Client: The target is a bacterial YncE family protein.

Target sequence: MLLAFMPVATAQAKVDWEVSSAVQLDETPIDIAQTQGGDLTFLLTDEAKVVIYSAAGKIVGTIPVDPSVTDIAVSAKGEQLYLINSKRKTLQTVDINFIVEINAGDSPFLGPAGAKVVLAVFSDFQ

Starting minibinder: PPNFRIIYHPGGNIEIRLLDNLSPEDDEGFPLFYFRRGGYERINLSAENRKKAIELVKKAIEAVKRSEDLSDSIRKDVVKALEEFLKVLEKQ

The predicted pose of the binder on its target:
């Protein structure tokens, strides 16, 4: 006669998965990094560049880099790109600006010839 | 054809450049405005130029909202920075 054993309840995490996308690339990928939240994806390629993709997969920029860069990382918002060359033992930080070009109609400003004017706006201190 | 370039720098600073009359060697444009949060340089603009700046920044906000070239997070940040610049211009 077998004794009935009350099993000990265990909880195990389970992962379900499926492929959501697959993309054929024209260049060999070396490394990848994403901003927090996944808004931008940075791809280091064997063509000495980092390609920047939006969440929709559109290319929004390309940054030329030293061909011997081996690894990349990005800041949370993608304002800085870190380039690692393990063989040369170097770390570069690349500041990233985002650029929008607009047509605002008539040009209300004429820049003076030969003058550089940078207007810094004071913000009120709280 | 575009006539202004809006540059969003690390830290949320906004630079606006005029692209009019560029030579082939000079594709960077002429700097008109640099808005730095927490800066203490004052804007020295005439009333006329302040009105022009307000109109430009309003158009820039509208254009950035429609841009497909930015991630949603960056688009929101740029709009927010331009709106802060607009408020400073309107307080003058």
């Amino acid at each position: 006669m077998l004794l009935a054993f009350m099993p000990v309840a265990t909880a195990q995490a389970k992962v379900d998965w499926e492929v959501s996308s697959a993309v054929q690339l024209d260049e060999t990928p070396i490394d990848i990094a994403q901003t927090q939240g996944g808004d931008l994806t940075f791809l280091l390629t064997d063509e000495a560049k980092v390609v920047i993709y939006s969440a929709a997969g559109k290319i929004v920029g390309t940054i030329p880099v030293d061909p011997s860069v081996t690894d990349i990382a990005v800041s949370a918002k993608g304002e800085q790109l870190y380039l690692i060359n393990s063989k040369r033992k170097t770390l570069q930080t690349v500041d990233i600006n985002f650029i929008v070009e607009i047509n605002a109609g008539d040009s209300p400003f004429l820049g003076p010839a030969g003058a550089k004017v940078v207007l810094a706006v004071f913000s009120d201190f709280q | 054809p575009p006539n202004f370039r809006i540059i969003y720098h690390p830290g949320g600073n906004i630079e606006i450049r005029l692209l009019d009359n560029l030579s082939p060697e000079d594709d960077e444009g002429f700097p008109l405005f640099y808005f730095r949060r927490g800066g203490y340089e004052r804007i020295n603009l005439s009333a006329e130029n302040r009105k022009k700046a307000i109109e430009l920044v309003k158009k820039a906000i509208e254009a950035v909202k429609r841009s497909e070239d930015l991630s949603d997070s960056i688009r929101k940040d740029v709009v927010k920075a331009l709106e802060e610049f607009l408020k400073v211009l309107e307080k003058q």

Consultant: All structures and effects on binding discussed here are computational predictions, not measurements.

Client: The first trial makes p.Ala63Gln/p.Ile74Val in the binder's helices. Ala63 rests against target Ile102, and Ile74 against target Phe98. What happens?

Consultant: Predicted binding is weaker than for the parent, the best design so far. No reliable pose emerges to explain why, and neither mutation can be blamed alone.

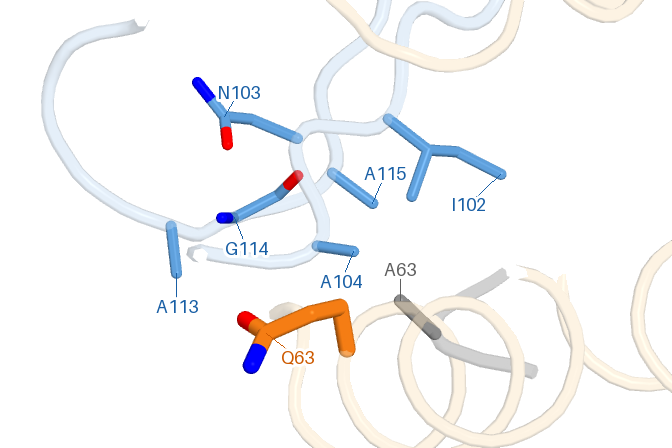
Binder p.Ala63Gln near target Ile102 and Ala104, with the old side chain gray, the new one orange and target residues blue. Here and below, any dashes link polar atoms that lie close in one sampled model; the text goes by what most predictions agree on, which may be fewer bonds.

Client: What about p.Gly11Gln/p.Pro31Thr/p.Leu56Ile? Loop residues Gly11 and Pro31 graze target Glu79 and Val117/Val118 respectively, while helical Leu56 brushes target Ala104 and Phe109.

Consultant: It scores below the parent, with uncertain placement. Glycine and proline shape loops, so replacing them may matter even where contact is light.

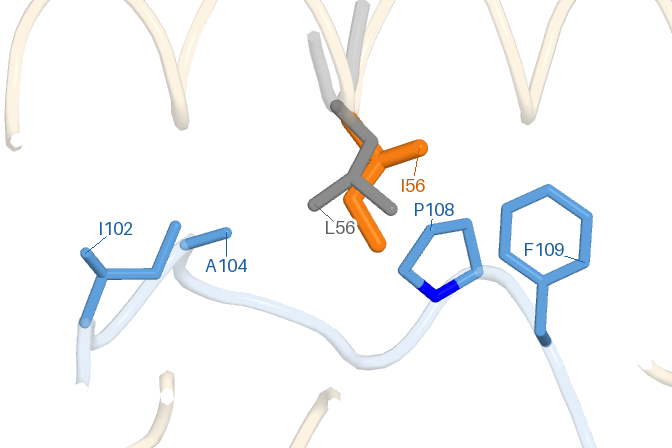
Binder p.Leu56Ile, overlaid on the parent's pose, near target Ala104 and Phe109.

Client: And p.Asn49Lys/p.Lys59His/p.Ser71Arg? In the first helix, Asn49 skims target Phe109 and Lys59 hydrogen-bonds to target Ala104's backbone. Loop residue Ser71 meets target Asp39 and Leu40.

Consultant: Predicted binding is far weaker. Without a dependable pose, the cause remains open.

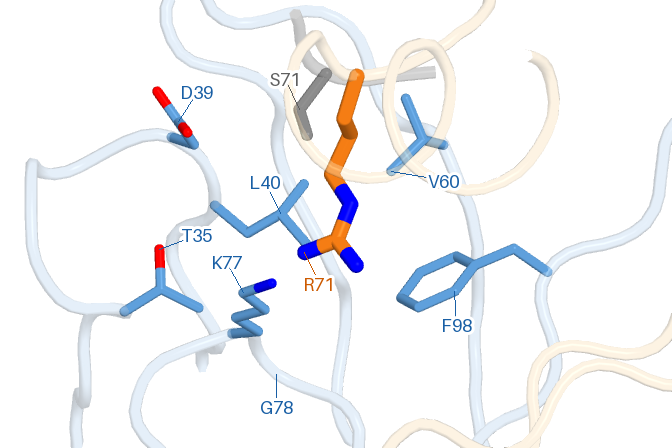
Binder p.Ser71Arg, overlaid on the parent's pose, near target Asp39 and Leu40.

Client: Next is p.Pro1Ser/p.His9Tyr/p.Glu41Val. Pro1's backbone hydrogen-bonds to target Asn103, and His9, on the first strand, to target Asn97. Loop residue Glu41 has no steady partner.

Consultant: This falls far below the parent and cannot be placed reliably. Tyrosine may fit poorly where histidine sits, but that mutation is not isolated.

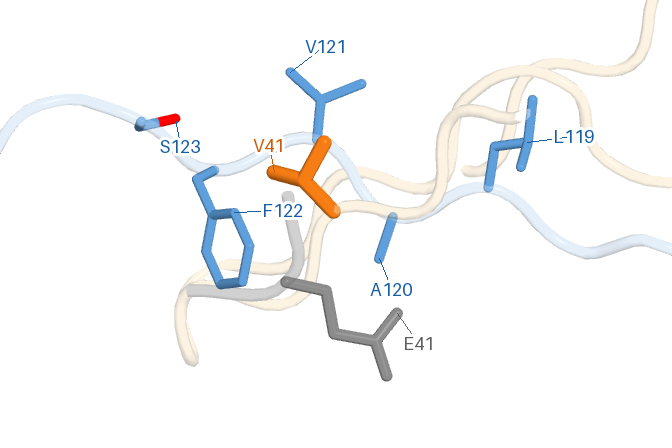
Binder p.Glu41Val, overlaid on the parent's pose, near target Val121 and Phe122.

Client: How does p.Pro2Asp/p.Lys59Ala fare? Pro2 lies against target Glu101 and Ile102, and Lys59 has its bond to target Ala104.

Consultant: Predicted binding weakens, and the new contacts are unresolved. One possibility is repulsion between the aspartate and target Glu101.

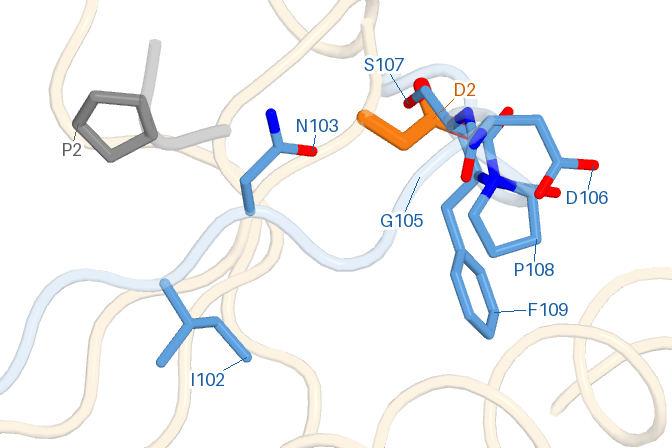
Binder p.Pro2Asp, overlaid on the parent's pose, near target Ile102 and Asn103.

Client: What of p.Leu18Val/p.Val64Ile? Leu18, on the second strand, lightly touches the target loop around Phe109. Helical Val64 sits on target Val100.

Consultant: It scores below the parent, with no trustworthy pose. Both mutations keep hydrophobic character, so shape is the likelier issue.

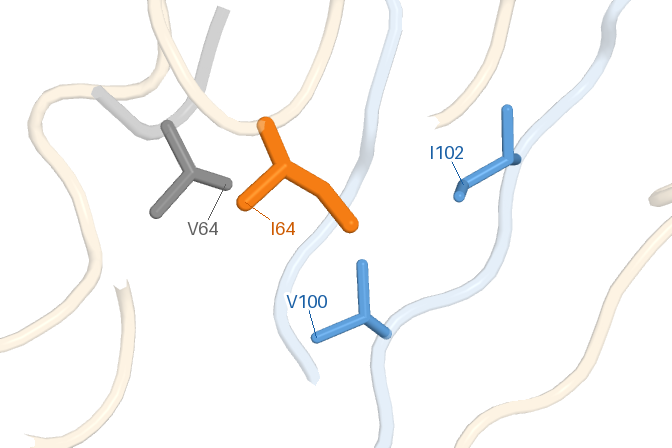
Binder p.Val64Ile near target Val100 and Ile102.

Client: Then p.Pro10Asn/p.Phe30Ile/p.Val64Phe? Loop residues Pro10 and Phe30 contact target Glu79 and Pro112 respectively, and Val64 again meets target Val100.

Consultant: Weaker binding is predicted, and the arrangement is unclear. Both larger replacements for binder Val64 occur in losing variants, which hints at limited room without establishing it.

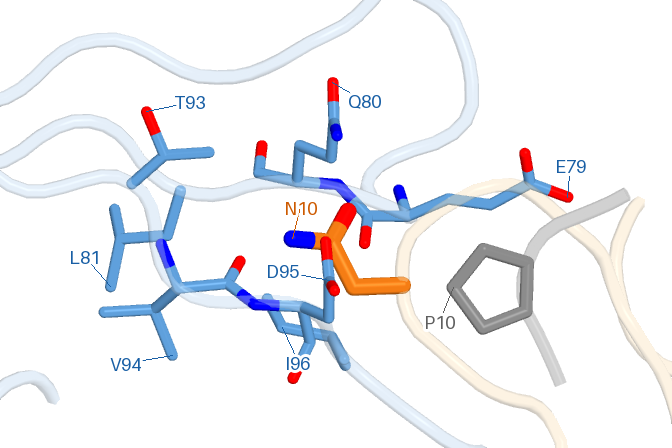
Binder p.Pro10Asn, overlaid on the parent's pose, near target Glu79 and Gln80.

Client: What follows from p.His9Arg/p.Ala63Gln/p.Ser71Pro? His9 bonds to target Asn97, Ala63 touches target Ile102, and Ser71 meets target Asp39 and Leu40.

Consultant: Predicted binding is stronger, and this becomes the parent. In a shifted pose, Arg9 forms a salt bridge with target Asp95, Gln63 hydrogen-bonds to target Gly114's backbone, and Pro71 nestles against target Leu40 and Val60. Charge pairing and nonpolar packing plausibly help. Since p.Ala63Gln also appears in the first trial, its value may depend on its companions.

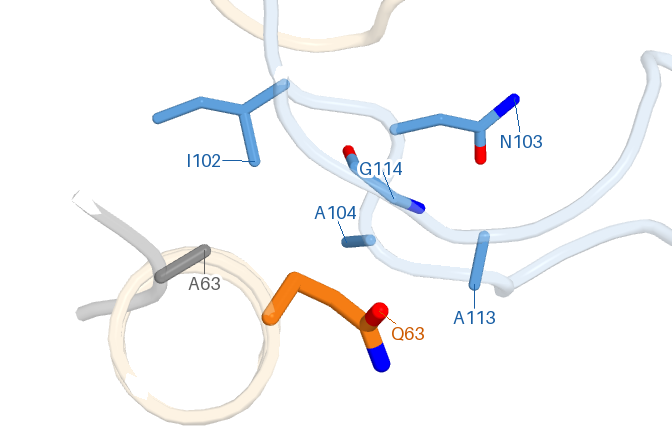
Binder p.Ala63Gln near target Ala104, Ala113 and Gly114.

Client: On that parent, what does p.Pro2Ala/p.Pro10Gln do? Pro2 touches target Glu101, and Pro10 lies against target Lys77, Glu79 and Phe98.

Consultant: It scores below the parent. Ala2 keeps its contact, but Gln10 meets target Glu79 and Gln80 instead, and the bridge from binder Arg9 to target Asp95 disappears. Proline's rigidity may hold this end of the strand in place.

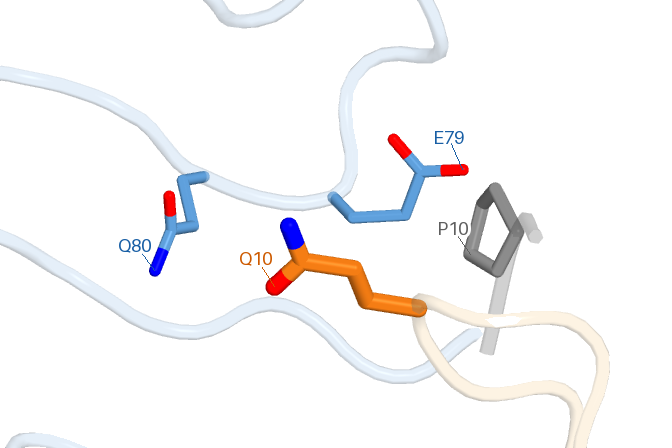
Binder p.Pro10Gln near target Glu79 and Gln80, with the parent overlaid on the new pose.

Client: And p.Arg9Lys/p.Asn21Met? Arg9 pairs with target Asp95, while loop residue Asn21 has no lasting target contact.

Consultant: Predicted binding is essentially unchanged, so the parent stays. Lys9 only grazes target Asp95 and nearby residues, and Met21 finds no partner. The salt bridge therefore seems dispensable here.

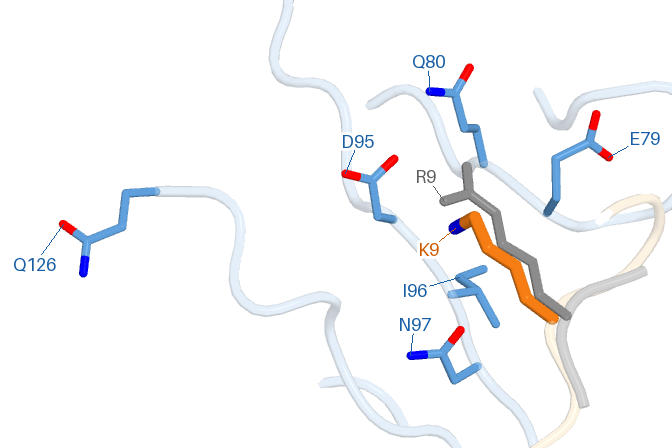
Binder p.Arg9Lys near target Glu79, Asp95 and Asn97.

Client: Next comes p.Lys59Ala/p.Ser67Asn/p.Ser73Phe. Lys59 leans on target Ala104, loop residue Ser67 bonds to target Ala115's backbone, and Ser73, in the second helix, hydrogen-bonds to target Asp39.

Consultant: This scores above the parent, and all three mutations carry forward. Ala59 and Asn67 preserve those contacts, while Phe73 trades hydrogen bonding for packing against target Asp39 and Leu40. Covering the leucine with an aromatic ring may help, though the mutations share the credit.

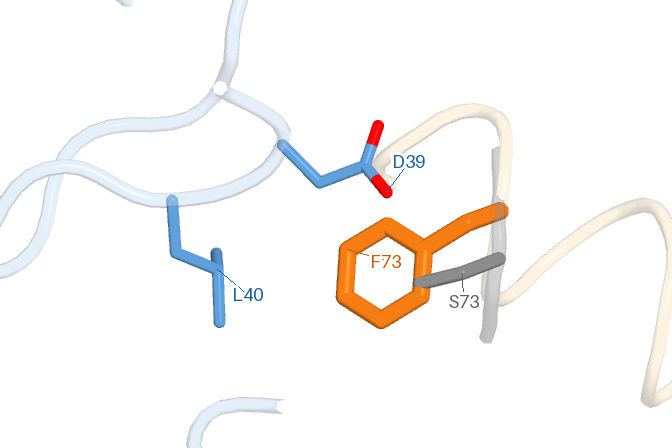
Binder p.Ser73Phe near target Asp39 and Leu40.

Client: What about p.Pro1Tyr/p.Phe4Val/p.Ile6Trp? Pro1 now just brushes target Asn103. On the first strand, Phe4 and Ile6 pair backbone to backbone with target Ile102 and Val100 respectively, and Ile6 also leans on target Ile102.

Consultant: Predicted binding is much weaker, with no credible pose. Tryptophan might crowd the paired strands, but the other mutations could contribute.

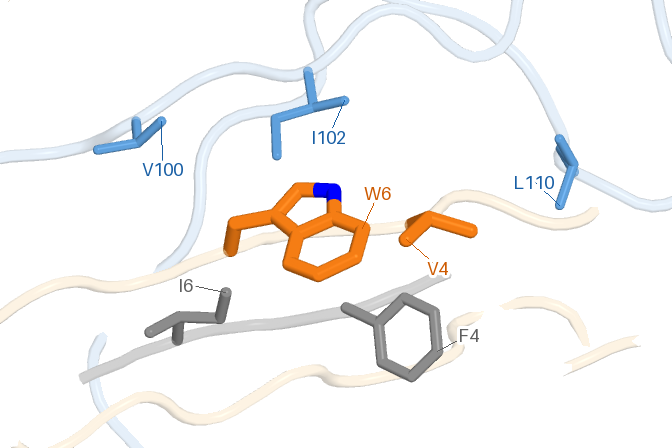
Binder p.Ile6Trp and p.Phe4Val near target Val100, Ile102 and Leu110.

Client: How about p.Asn3Thr/p.Phe4Tyr/p.Arg9Gln? Asn3 and Phe4 pair with target Ile102's backbone, Asn3 also bonds to the backbone of target Ala104 and Gly105, and Arg9 bridges to target Asp95.

Consultant: It scores far below the parent. The pose shifts, leaving Thr3 scarcely touching target Ile102. Tyr4 keeps its pairing and adds a bond to target Phe109's backbone, while Gln9 meets target Glu79. Since losing the salt bridge is tolerated earlier, the missing Asn3 hydrogen bonds are a reasonable suspect.

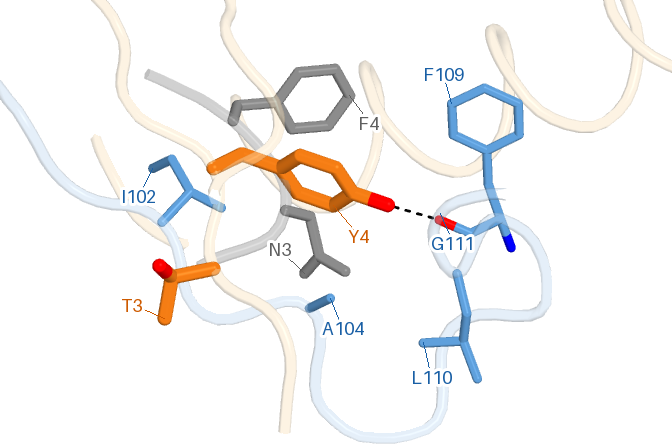
Binder p.Phe4Tyr and p.Asn3Thr near target Ile102, Ala104 and Phe109, with the parent overlaid on the new pose.

Client: And p.Phe4Arg/p.Ala60Pro? Both old residues contact target Ile102, Phe4 through its backbone and Ala60 by packing from the first helix.

Consultant: Far weaker binding is predicted. Both replacements still reach target Ile102, and Arg4 also touches target Ala104, but the binder sits differently. Proline lacks the backbone hydrogen a helix needs, and arginine brings charge to a nonpolar patch, so either could be responsible.

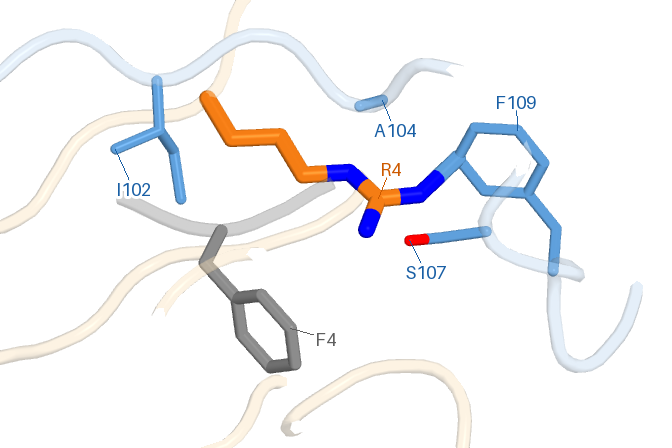
Binder p.Phe4Arg near target Ile102 and Ala104, with the parent overlaid on the new pose.

Client: What does p.Pro10Tyr/p.Ala59Trp give? Pro10 fits against target Lys77, Gly78, Glu79 and Phe98, and Ala59 against target Ala104.

Consultant: The variant scores far below the parent and has no settled placement. Large rings may not fit these sites, and the binder again loses a proline that could brace its loop.

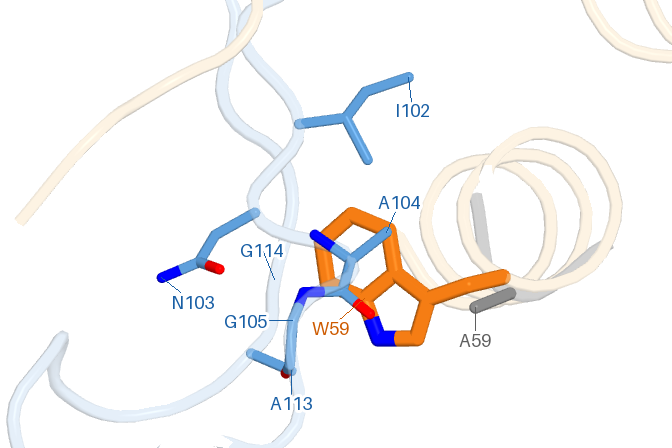
Binder p.Ala59Trp, overlaid on the parent's pose, near target Ile102 and Ala104.

Client: Then p.Phe4Ala/p.Ile74Val? Phe4 pairs with target Ile102's backbone, and Ile74 rests on target Phe98.

Consultant: Predicted binding strengthens, making this the parent. Ala4 keeps the pairing and also packs against target Ile102, while Val74 retains target Phe98. The pose shifts: binder Ile16 gains backbone pairing with target Leu119 and binder Leu18 meets target Phe109, although binder Arg5 loses its salt bridge to target Glu101. Less bulk may let the second strand settle against the target. Because p.Ile74Val also belongs to the losing first trial, it is not evidently helpful alone.

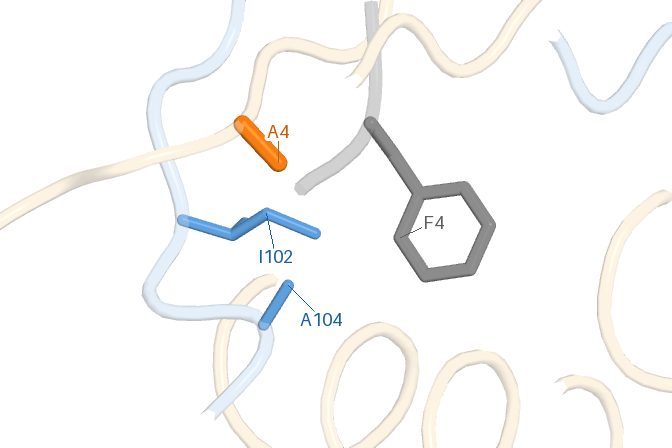
Binder p.Phe4Ala near target Ile102 and Ala104, with the previous parent overlaid on the new pose.

Client: What happens with p.Ile16Arg/p.Leu18Phe/p.Phe85Tyr? Ile16 pairs with target Leu119, Leu18 pairs with target Val117 and touches target Phe109, and Phe85, in the second helix, meets target Val121.

Consultant: It scores below the parent. None of the new residues holds a steady target contact, and the binder shifts so that its first strand pairs with target Val117. Added charge, bulk and polarity probably suit this hydrophobic stretch poorly.

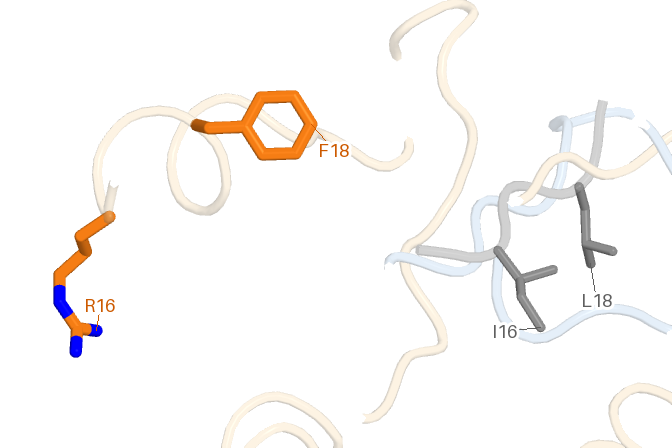
Binder p.Leu18Phe and p.Ile16Arg, with the parent overlaid on the new pose and no target residue close enough to draw.

Client: Which design comes out best overall?

Consultant: The one carrying p.Phe4Ala/p.His9Arg/p.Lys59Ala/p.Ala63Gln/p.Ser67Asn/p.Ser71Pro/p.Ser73Phe/p.Ile74Val. Its predicted binding is far stronger than the starting design's, and its interface is confidently modelled.

Final sequence: PPNARIIYRPGGNIEIRLLDNLSPEDDEGFPLFYFRRGGYERINLSAENRKKAIELVKAAIEQVKRNEDLPDFVRKDVVKALEEFLKVLEKQ

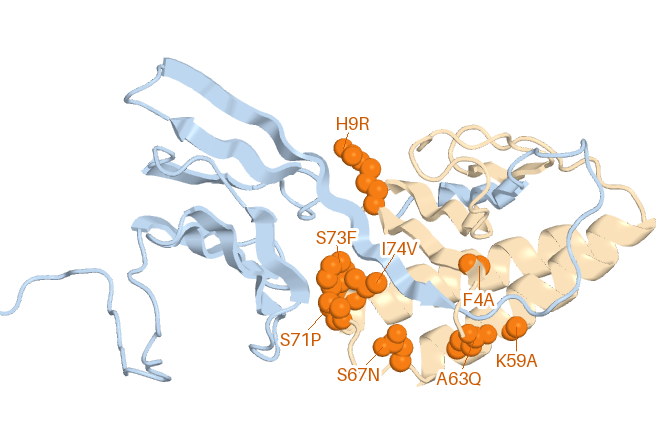
The final complex, with the target pale blue, the binder pale orange and side chains that differ from the start as orange spheres.

Client: So what does this target want from a binder?

Consultant: The predictions favor backbone pairing along two target strands. Binder residues 3, 4, 6 and 8 pair with target Ile102, Val100 and Phe98, while binder residues 14, 16 and 18 pair with target Val121, Leu119 and Val117. The favored binder side chains are asparagine at 3 for extra hydrogen bonds, small alanine at 4, aliphatic residues at 6, 16 and 18, and proline at 10. Arginine and lysine appear comparable at 9.

Around those strands, they favor nonpolar cover: binder Pro71, Phe73 and Val74 around target Phe98, binder Leu18 and Leu56 on target Phe109, and binder Phe85 on target Val121. They argue against large aromatics at binder positions 6, 10 and 59, proline within the first helix, and charge at 4 or 16. Every trial combines mutations, so these individual preferences remain inferences.